# Designing a nanobody against a Streptomyces thioesterase

The target is a thioesterase from Streptomyces coelicoflavus, possibly a single domain of the full protein.

Target sequence: MTGLPLFRSTVRPEWIDYNGHMSEAFYVLVFGHATDALMIGTGLDSGYRESTGCSLYTVESHIRFLRDVPEAAHLALRSRVLGAAARKARFVHEMYVVPGPESEPVPDAAPVATTELLAVHVDRQAGRAAEFPAAVRRRFTELTEPAPDWAGRSIAAVS

The binding site is mostly helical. Hydrophobic Phe26, Val28 and Leu29 lie near His33, with charged residues such as Arg12, Asp36 and Arg49 around them.

Starting nanobody: DVQLVESGGGLVQPGGSLRLSCAASGFTESPSLEGWFRQAPGKEREFIGAILPSRGQIFYAVSVKGRFTISRDNSKNTLYLQMNSLRPEDTAVYYCAAIVLREGTGEPEEYWGQGTLVTVSS

Modelled complex:
């Protein structure tokens, strides 16, 4: 497998607000689940946590809510690794509404939401940052791709 | 076995307050979300608010923001909903819920309490 698979989720009726659209909390929930899937795909699964006592902790995230998500929508999330250092990784998730639970986004689809994350590899017992094992860092390096145009944005100032 | 047990519902006058509790037990994996929903007679179930425990983020529905507060007592494994400035339209059965993502499945597992009735009436 040369890349991370799409993470898929289907919007539950309970996630819908009074306007008939997915509430903000559930965008964040689905992004969190996509991060869990990325951790599995890079070797940072439950077995890794049990054997090493280490895990990946998000220390910063930046979310854009671009379009409403309707009831019963099928979601596909594309994860992109933007880089890794000895103790840190930077990645994004792009959320798409797709026609069916196994569909892929069309080539020119616009995401309905995005998140950019900075995460730190932490030894939980020591309570401090720890270097990725070589195999994990190599996996992050293999997955690294150029940042999308929207990455690196901050919340704009208002005057 | 996972159990969620709500308590604290009852009759209250408009403008009054109530605190709901949700005692949780039996989880083997930490929930990705713990929250409150409500269902008024003849209406769809409505999201009220939630804590996403990994970072302690709390979200509220617009309809209750500023009036309701969610908190958690980790020592008692209990989620709370403090409801202030209650209105007749807050009358509903209130449910607590937890969402767990099992590693490798990609599908959320939702756990629900049995509900507790809150009636706001003169």
């Amino acid at each position: 497998m040369t890349g991370l698979p799409l993470f898929r989720s289907t919007v539950r009726p309970e996630w819908i607000d009074y306007n008939g659209h997915m509430s903000e909390a559930f965008y964040v929930l689905v992004f969190g689940h996509a991060t869990d899937a990325l951790m599995i795909g890079t070797g940072l699964d439950s077995g890794y946590r049990e054997s090493t006592g280490c895990s990946l902790y998000t220390v910063e995230s930046h979310i854009r809510f671009l379009r409403d998500v309707p009831e019963a929508a099928h979601l596909a999330l594309r994860s992109r690794v933007l880089g890794a250092a000895a103790r840190k990784a930077r990645f994004v998730h792009e959320m798409y509404v797709v026609p069916g639970p196994e569909s892929e986004p069309v080539p020119d689809a616009a995401p309905v939401a995005t998140t950019e994350l900075l995460a730190v590899h932490v030894d939980r017992q020591a309570g401090r940052a720890a270097e990725f094992p070589a195999a994990v860092r190599r996996r992050f390096t293999e997955l690294t791709e150029p940042a999308p145009d929207w990455a690196g944005r901050s919340i704009a100032a208002v005057s | 076995d996972v159990q969620l047990v709500e308590s604290g519902g009852g009759l209250v006058q408009p403008g009054g307050s109530l605190r709901l509790s949700c005692a949780a037990s039996g989880f083997t994996e930490s929930p990705s979300l713990e929250g409150w929903f409500r269902q008024a007679p003849g209406k769809e179930r409505e999201f009220i608010g939630a804590i996403l425990p990994s970072r302690g983020q709390i979200f509220y529905a617009v309809s209750v923001k500023g009036r309701f507060t969610i908190s958690r007592d980790n020592s008692k494994n209990t989620l709370y909903l403090q409801m202030n400035s209650l209105r007749p339209e807050d009358t509903a059965v209130y449910y607590c819920a937890a969402i767990v993502l099992r590693e490798g499945t990609g599908e959320p597992e939702e756990y629900w309490g049995q509900g507790t009735l809150v009636t706001v009436s003169s």

Numbering runs sequentially along each chain, rather than by an antibody scheme. All structures and binding outcomes here are computed, not measured. Each trial modifies the best design so far, called the template, and is compared with it.

## Trial 1: Phe59Arg

Can arginine replace Phe59 in the binder's CDR2 loop?

Prediction: Phe59Arg ranks far worse. Phenylalanine rests against target Glu24, Ala25 and Val28, whereas the variant has no reliable placement. A flexible, charged chain probably covers this patch poorly, despite the nearby glutamate.

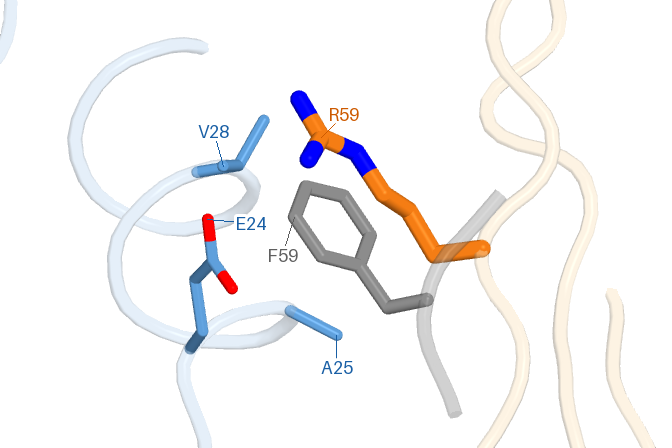
Phe59Arg beside target Glu24, Ala25 and Val28, with the old side chain gray, the new one orange and target residues blue. In every panel, a dashed line is a polar contact in that particular model; a bond that most other predictions lack is treated as absent in the text.

## Trial 2: Leu52Ile

What does Leu52Ile do in CDR2?

Prediction: The ranking barely moves, so the template stays. Leucine touches target Val28 and Leu29, while isoleucine reaches only Val28. Their similar size and hydrophobicity may explain the tolerance.

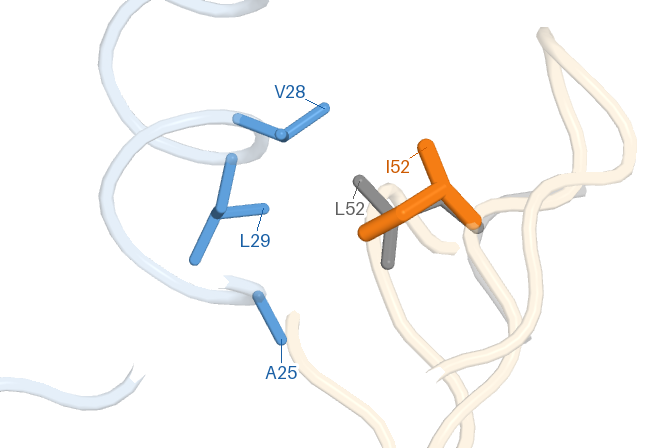
Leu52Ile beside target Ala25, Val28 and Leu29.

## Trial 3: Leu33Asp and Glu110Ala

How do Leu33Asp in CDR1 and Glu110Ala in CDR3 fare together?

Prediction: Predicted affinity falls sharply, and no convincing complex forms. Binder Leu33 normally covers target Phe26 and Leu29, while Glu110 makes a salt bridge to target Arg12 and a hydrogen bond to Trp15. Burying a charge, removing those polar bonds, or both could be responsible.

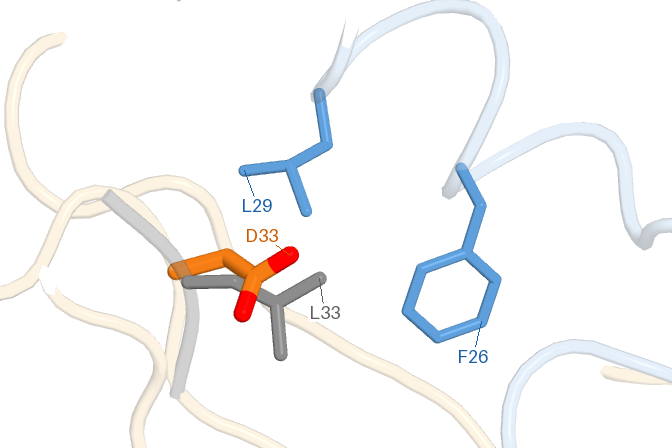
Leu33Asp overlaid on the template's pose, near target Phe26 and Leu29.

## Trial 4: Leu33Val

What about Leu33Val, which keeps this binder position hydrophobic?

Prediction: The variant is expected to be a much weaker binder, and its placement is uncertain. Valine is shorter than leucine and may fail to reach target Phe26 and Leu29, suggesting that hydrophobicity alone is insufficient.

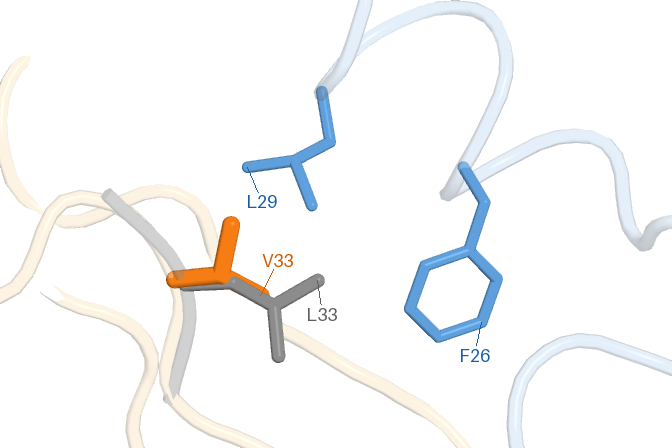
Leu33Val overlaid on the template's pose, near target Phe26 and Leu29.

## Trial 5: Leu33Thr and Phe59His

What happens when the binder takes both Leu33Thr and Phe59His?

Prediction: The pair ranks far worse, with no dependable binding geometry. Both side chains become smaller and more polar, which may disrupt Leu33's packing against target Phe26 and Leu29, and Phe59's around target Ala25. Their effects cannot be separated.

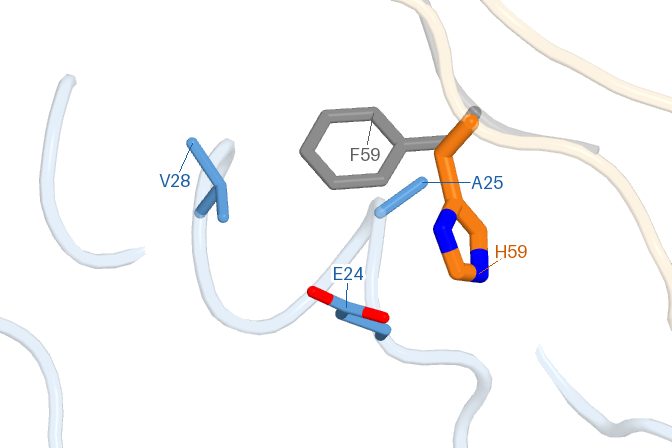
Phe59His overlaid on the template's pose, near target Glu24, Ala25 and Val28.

## Trial 6: Pro53Ile and Ser54Lys

How does CDR2 respond to Pro53Ile with Ser54Lys?

Prediction: These substitutions are predicted to strengthen binding greatly, and both enter the template. Neither original residue touches the target consistently. Lys54 now forms a salt bridge with target Asp36, although binder Leu52 loses target Val28. The charge pair plausibly helps, but Ile53, which makes no lasting contact, could also alter the loop's shape.

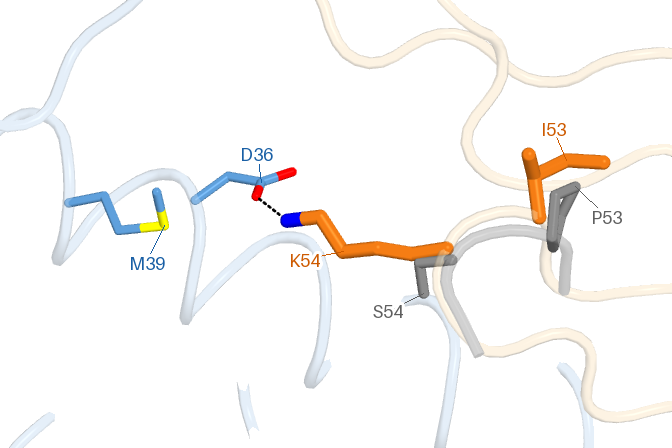
Ser54Lys and Pro53Ile near target Asp36 and Met39.

## Trial 7: Lys54Asn and Glu110Asp

What follows from Lys54Asn and Glu110Asp in this new template?

Prediction: The design ranks far worse and cannot be placed reliably. Asparagine lacks the charge that pairs with target Asp36, and the shorter aspartate may struggle to reach target Arg12 and Trp15. Either could matter.

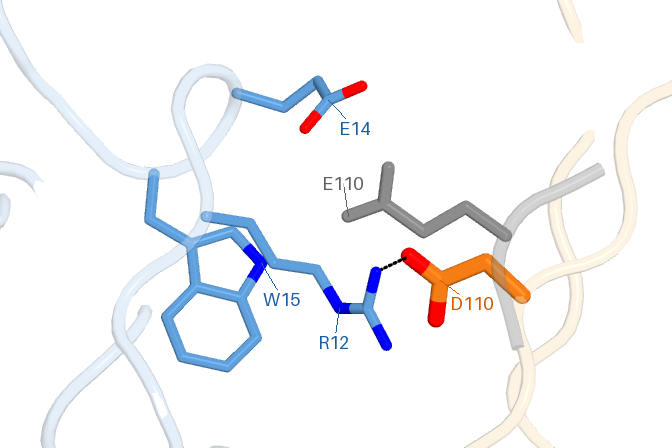
Glu110Asp beside target Arg12, Glu14 and Trp15.

## Trial 8: Leu33Val

Does Leu33Val behave differently in a binder carrying Ile53 and Lys54?

Prediction: Predicted affinity again falls steeply, with no trustworthy pose. The revised CDR2 apparently cannot compensate for disturbing leucine's fit against target Phe26 and Leu29.

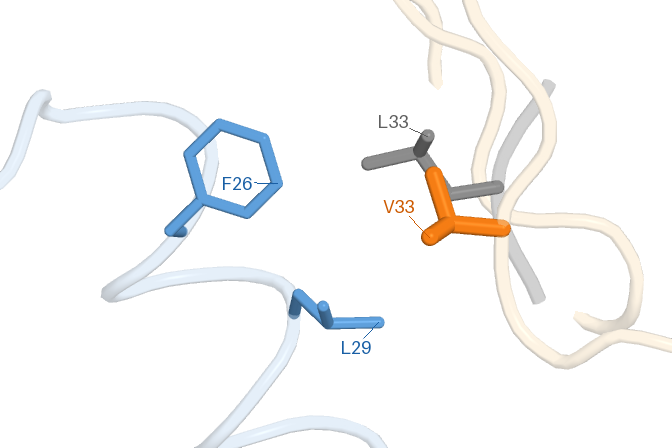
Leu33Val beside target Phe26 and Leu29.

## Trial 9: Ser32Asn

What is the effect of Ser32Asn in CDR1?

Prediction: It ranks about the same and is not kept. Serine hydrogen-bonds to target His33, whereas asparagine only grazes target Leu29, and binder Lys54 loses its salt bridge. New contacts may compensate: the backbone of binder Arg102 bonds to His33, while binder Leu52 and Leu101 meet target Val28 and Leu29, respectively.

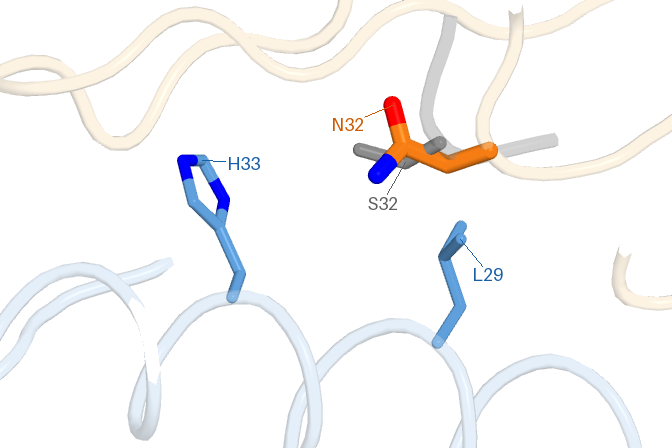
Ser32Asn beside target Leu29 and His33.

## Trial 10: Ile99Phe

How does Ile99Phe suit CDR3?

Prediction: It is predicted to weaken binding greatly. The template's isoleucine nestles against target Trp15 and Leu29, but the variant finds no clear docking position. The rigid ring may be too bulky for that space.

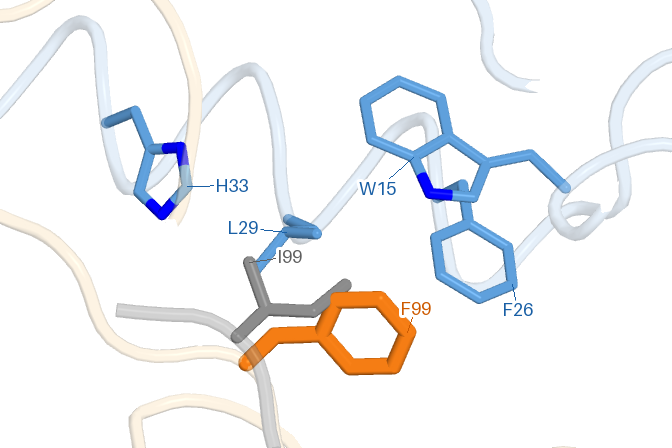
Ile99Phe among target Trp15, Phe26, Leu29 and His33.

## Trial 11: Ser32Phe

What if Ser32Phe puts an aromatic ring in CDR1?

Prediction: The variant ranks far worse. The binder adopts a different pose, with Phe32 against target Val59, Val120 and Val122 instead of His33. The ring probably cannot fit where serine sits.

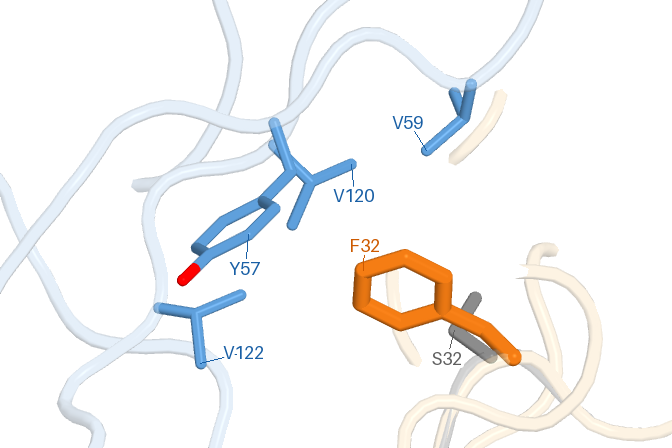
Ser32Phe near target Tyr57, Val59, Val120 and Val122, with the old binder overlaid on the new pose.

## Trial 12: Ser32Arg and Glu103Thr

How does Ser32Arg combine with Glu103Thr in CDR3?

Prediction: A much weaker binder is expected, with no settled pose. Arginine may crowd serine's spot beside target His33. Threonine lacks the charge and reach of Glu103, which pairs with target Arg49 and hydrogen-bonds to Ser46. Neither substitution can be blamed alone.

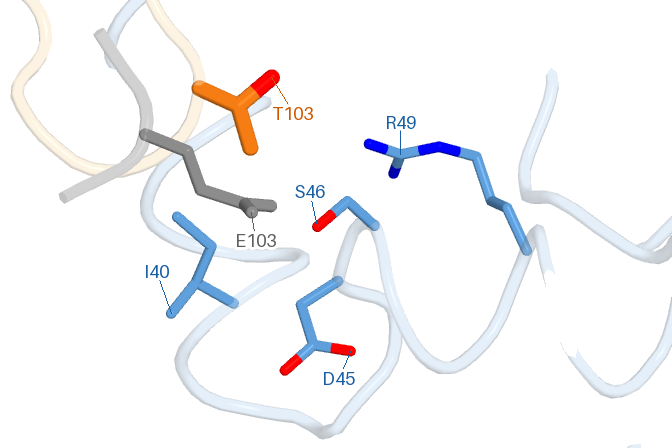
Glu103Thr beside target Ile40, Asp45, Ser46 and Arg49.

## Trial 13: Lys54Asn

What does Lys54Asn do to the binder on its own?

Prediction: Predicted affinity falls substantially. The salt bridge to target Asp36 disappears and asparagine finds no regular partner, though binder Leu52 regains target Val28. Because Ile53 remains, this supports a real contribution from lysine in trial 6.

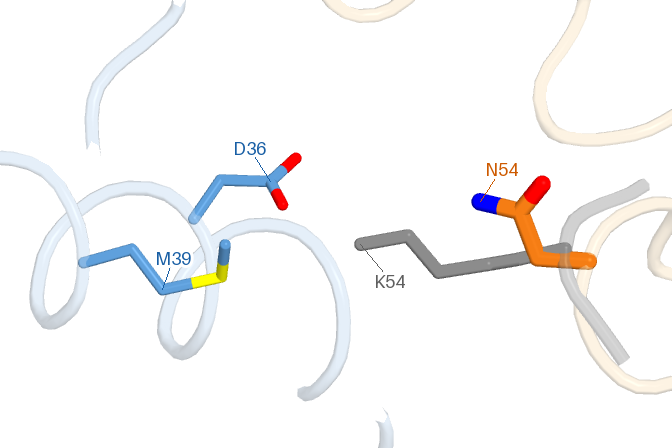
Lys54Asn near target Asp36 and Met39.

## Trial 14: Ile99Asn and Leu101Lys

Where do Ile99Asn and Leu101Lys leave CDR3?

Prediction: Together they rank far worse, and the complex becomes uncertain. Binder Ile99 ordinarily contacts target Trp15 and Leu29, and Leu101 contacts target Phe7, His33 and Asp36. Polar replacements probably sacrifice hydrophobic packing, even with Asp36 available to lysine.

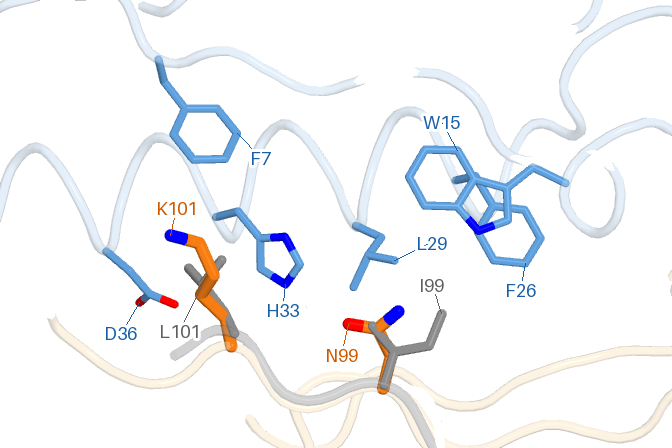
Leu101Lys and Ile99Asn among target Phe7, Trp15, Leu29, His33 and Asp36.

## Trial 15: Ser32Thr

How does Ser32Thr, which retains the binder's hydroxyl group, compare?

Prediction: It is predicted to weaken binding sharply. Threonine leans on target Leu29 instead of bonding to His33. Despite some new packing elsewhere, binder Lys54 loses target Asp36, and binder Arg55 loses its hydrogen bond to target Ser61. The added methyl group may shift neighboring loops.

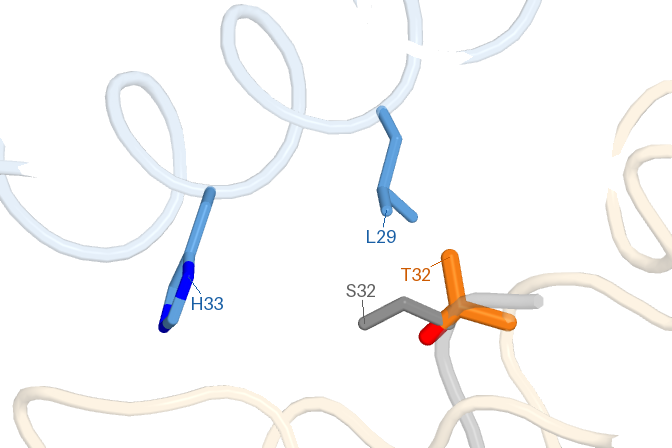
Ser32Thr beside target Leu29 and His33.

## Trial 16: Glu34Met

Does Glu34Met in CDR1 make a difference?

Prediction: It ranks better and joins the template. Neither side chain consistently touches the target, so the contacts do not explain the gain.

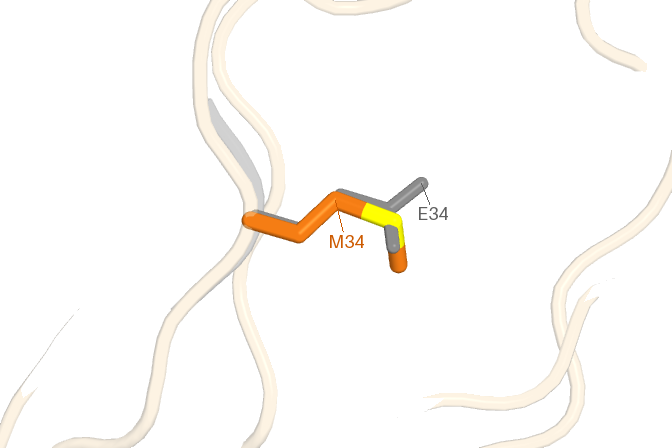
Glu34Met, with no target residue close enough to draw.

## Trial 17: Leu101Phe and Glu107Lys

What comes of pairing Leu101Phe with Glu107Lys in CDR3?

Prediction: Predicted affinity rises, and both are carried forward. Phe101 keeps leucine's contacts with target Phe7 and His33 and adds Asp36, Ala37 and Ile40. Binder position 107 has no persistent partner before or after. Broader packing is a plausible cause, though the charge reversal could contribute.

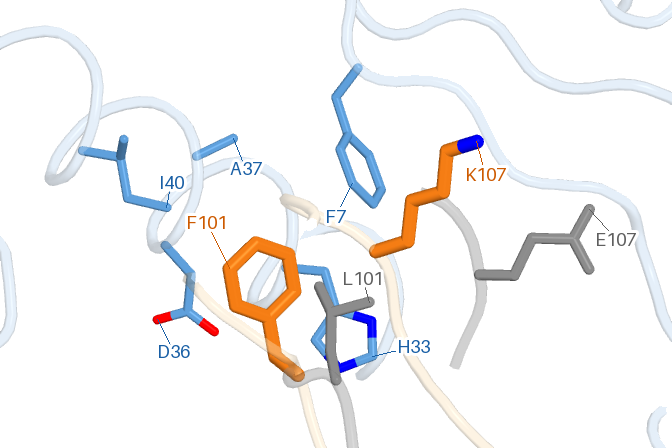
Leu101Phe and Glu107Lys with target Phe7, His33, Asp36, Ala37 and Ile40.

## Trial 18: Arg55Ser and Lys107Thr

How do Arg55Ser in CDR2 and Lys107Thr in CDR3 perform?

Prediction: Predicted affinity is essentially unchanged, and the template stays. Arg55 only brushes target Thr58 and Ser61, while Lys107 and both replacements lack stable contacts. These positive charges seem dispensable.

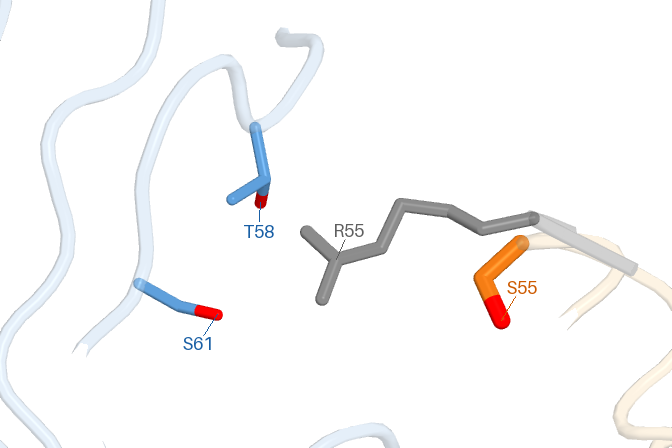
Arg55Ser near target Thr58 and Ser61.

## What this target wants from a binder

The best design comes from trial 17 and carries Glu34Met, Pro53Ile, Ser54Lys, Leu101Phe and Glu107Lys. It ranks far better than the start, with a confidently predicted interface.

Final sequence: DVQLVESGGGLVQPGGSLRLSCAASGFTESPSLMGWFRQAPGKEREFIGAILIKRGQIFYAVSVKGRFTISRDNSKNTLYLQMNSLRPEDTAVYYCAAIVFREGTGKPEEYWGQGTLVTVSS

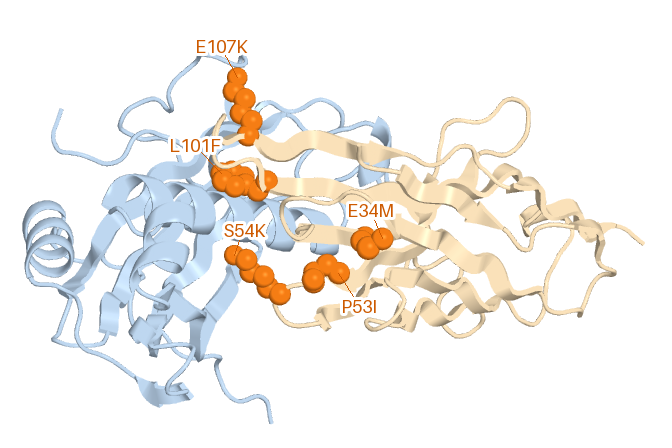
The final complex, with the target pale blue, the binder pale orange and side chains that differ from the start as orange spheres.

The predictions favor a closely fitted hydrophobic center: binder Leu33 and Ile99 against target Leu29, Phe59 over target Ala25, and framework Phe37 and Phe47 against target Phe26. Binder position 101 appears to suit a large hydrophobic side chain, and methionine is preferred to glutamate at 34.

Around that center, they favor complementary charges, with binder Lys54, Glu103 and Glu110 facing target Asp36, Arg49 and Arg12, respectively. The evidence is clearest for Lys54, since the glutamates change only alongside other residues.

Binder position 32 suits serine or asparagine, while threonine and phenylalanine fare poorly. The predictions also argue against shortening Leu33, enlarging Ile99, or putting polar or charged side chains into the hydrophobic center.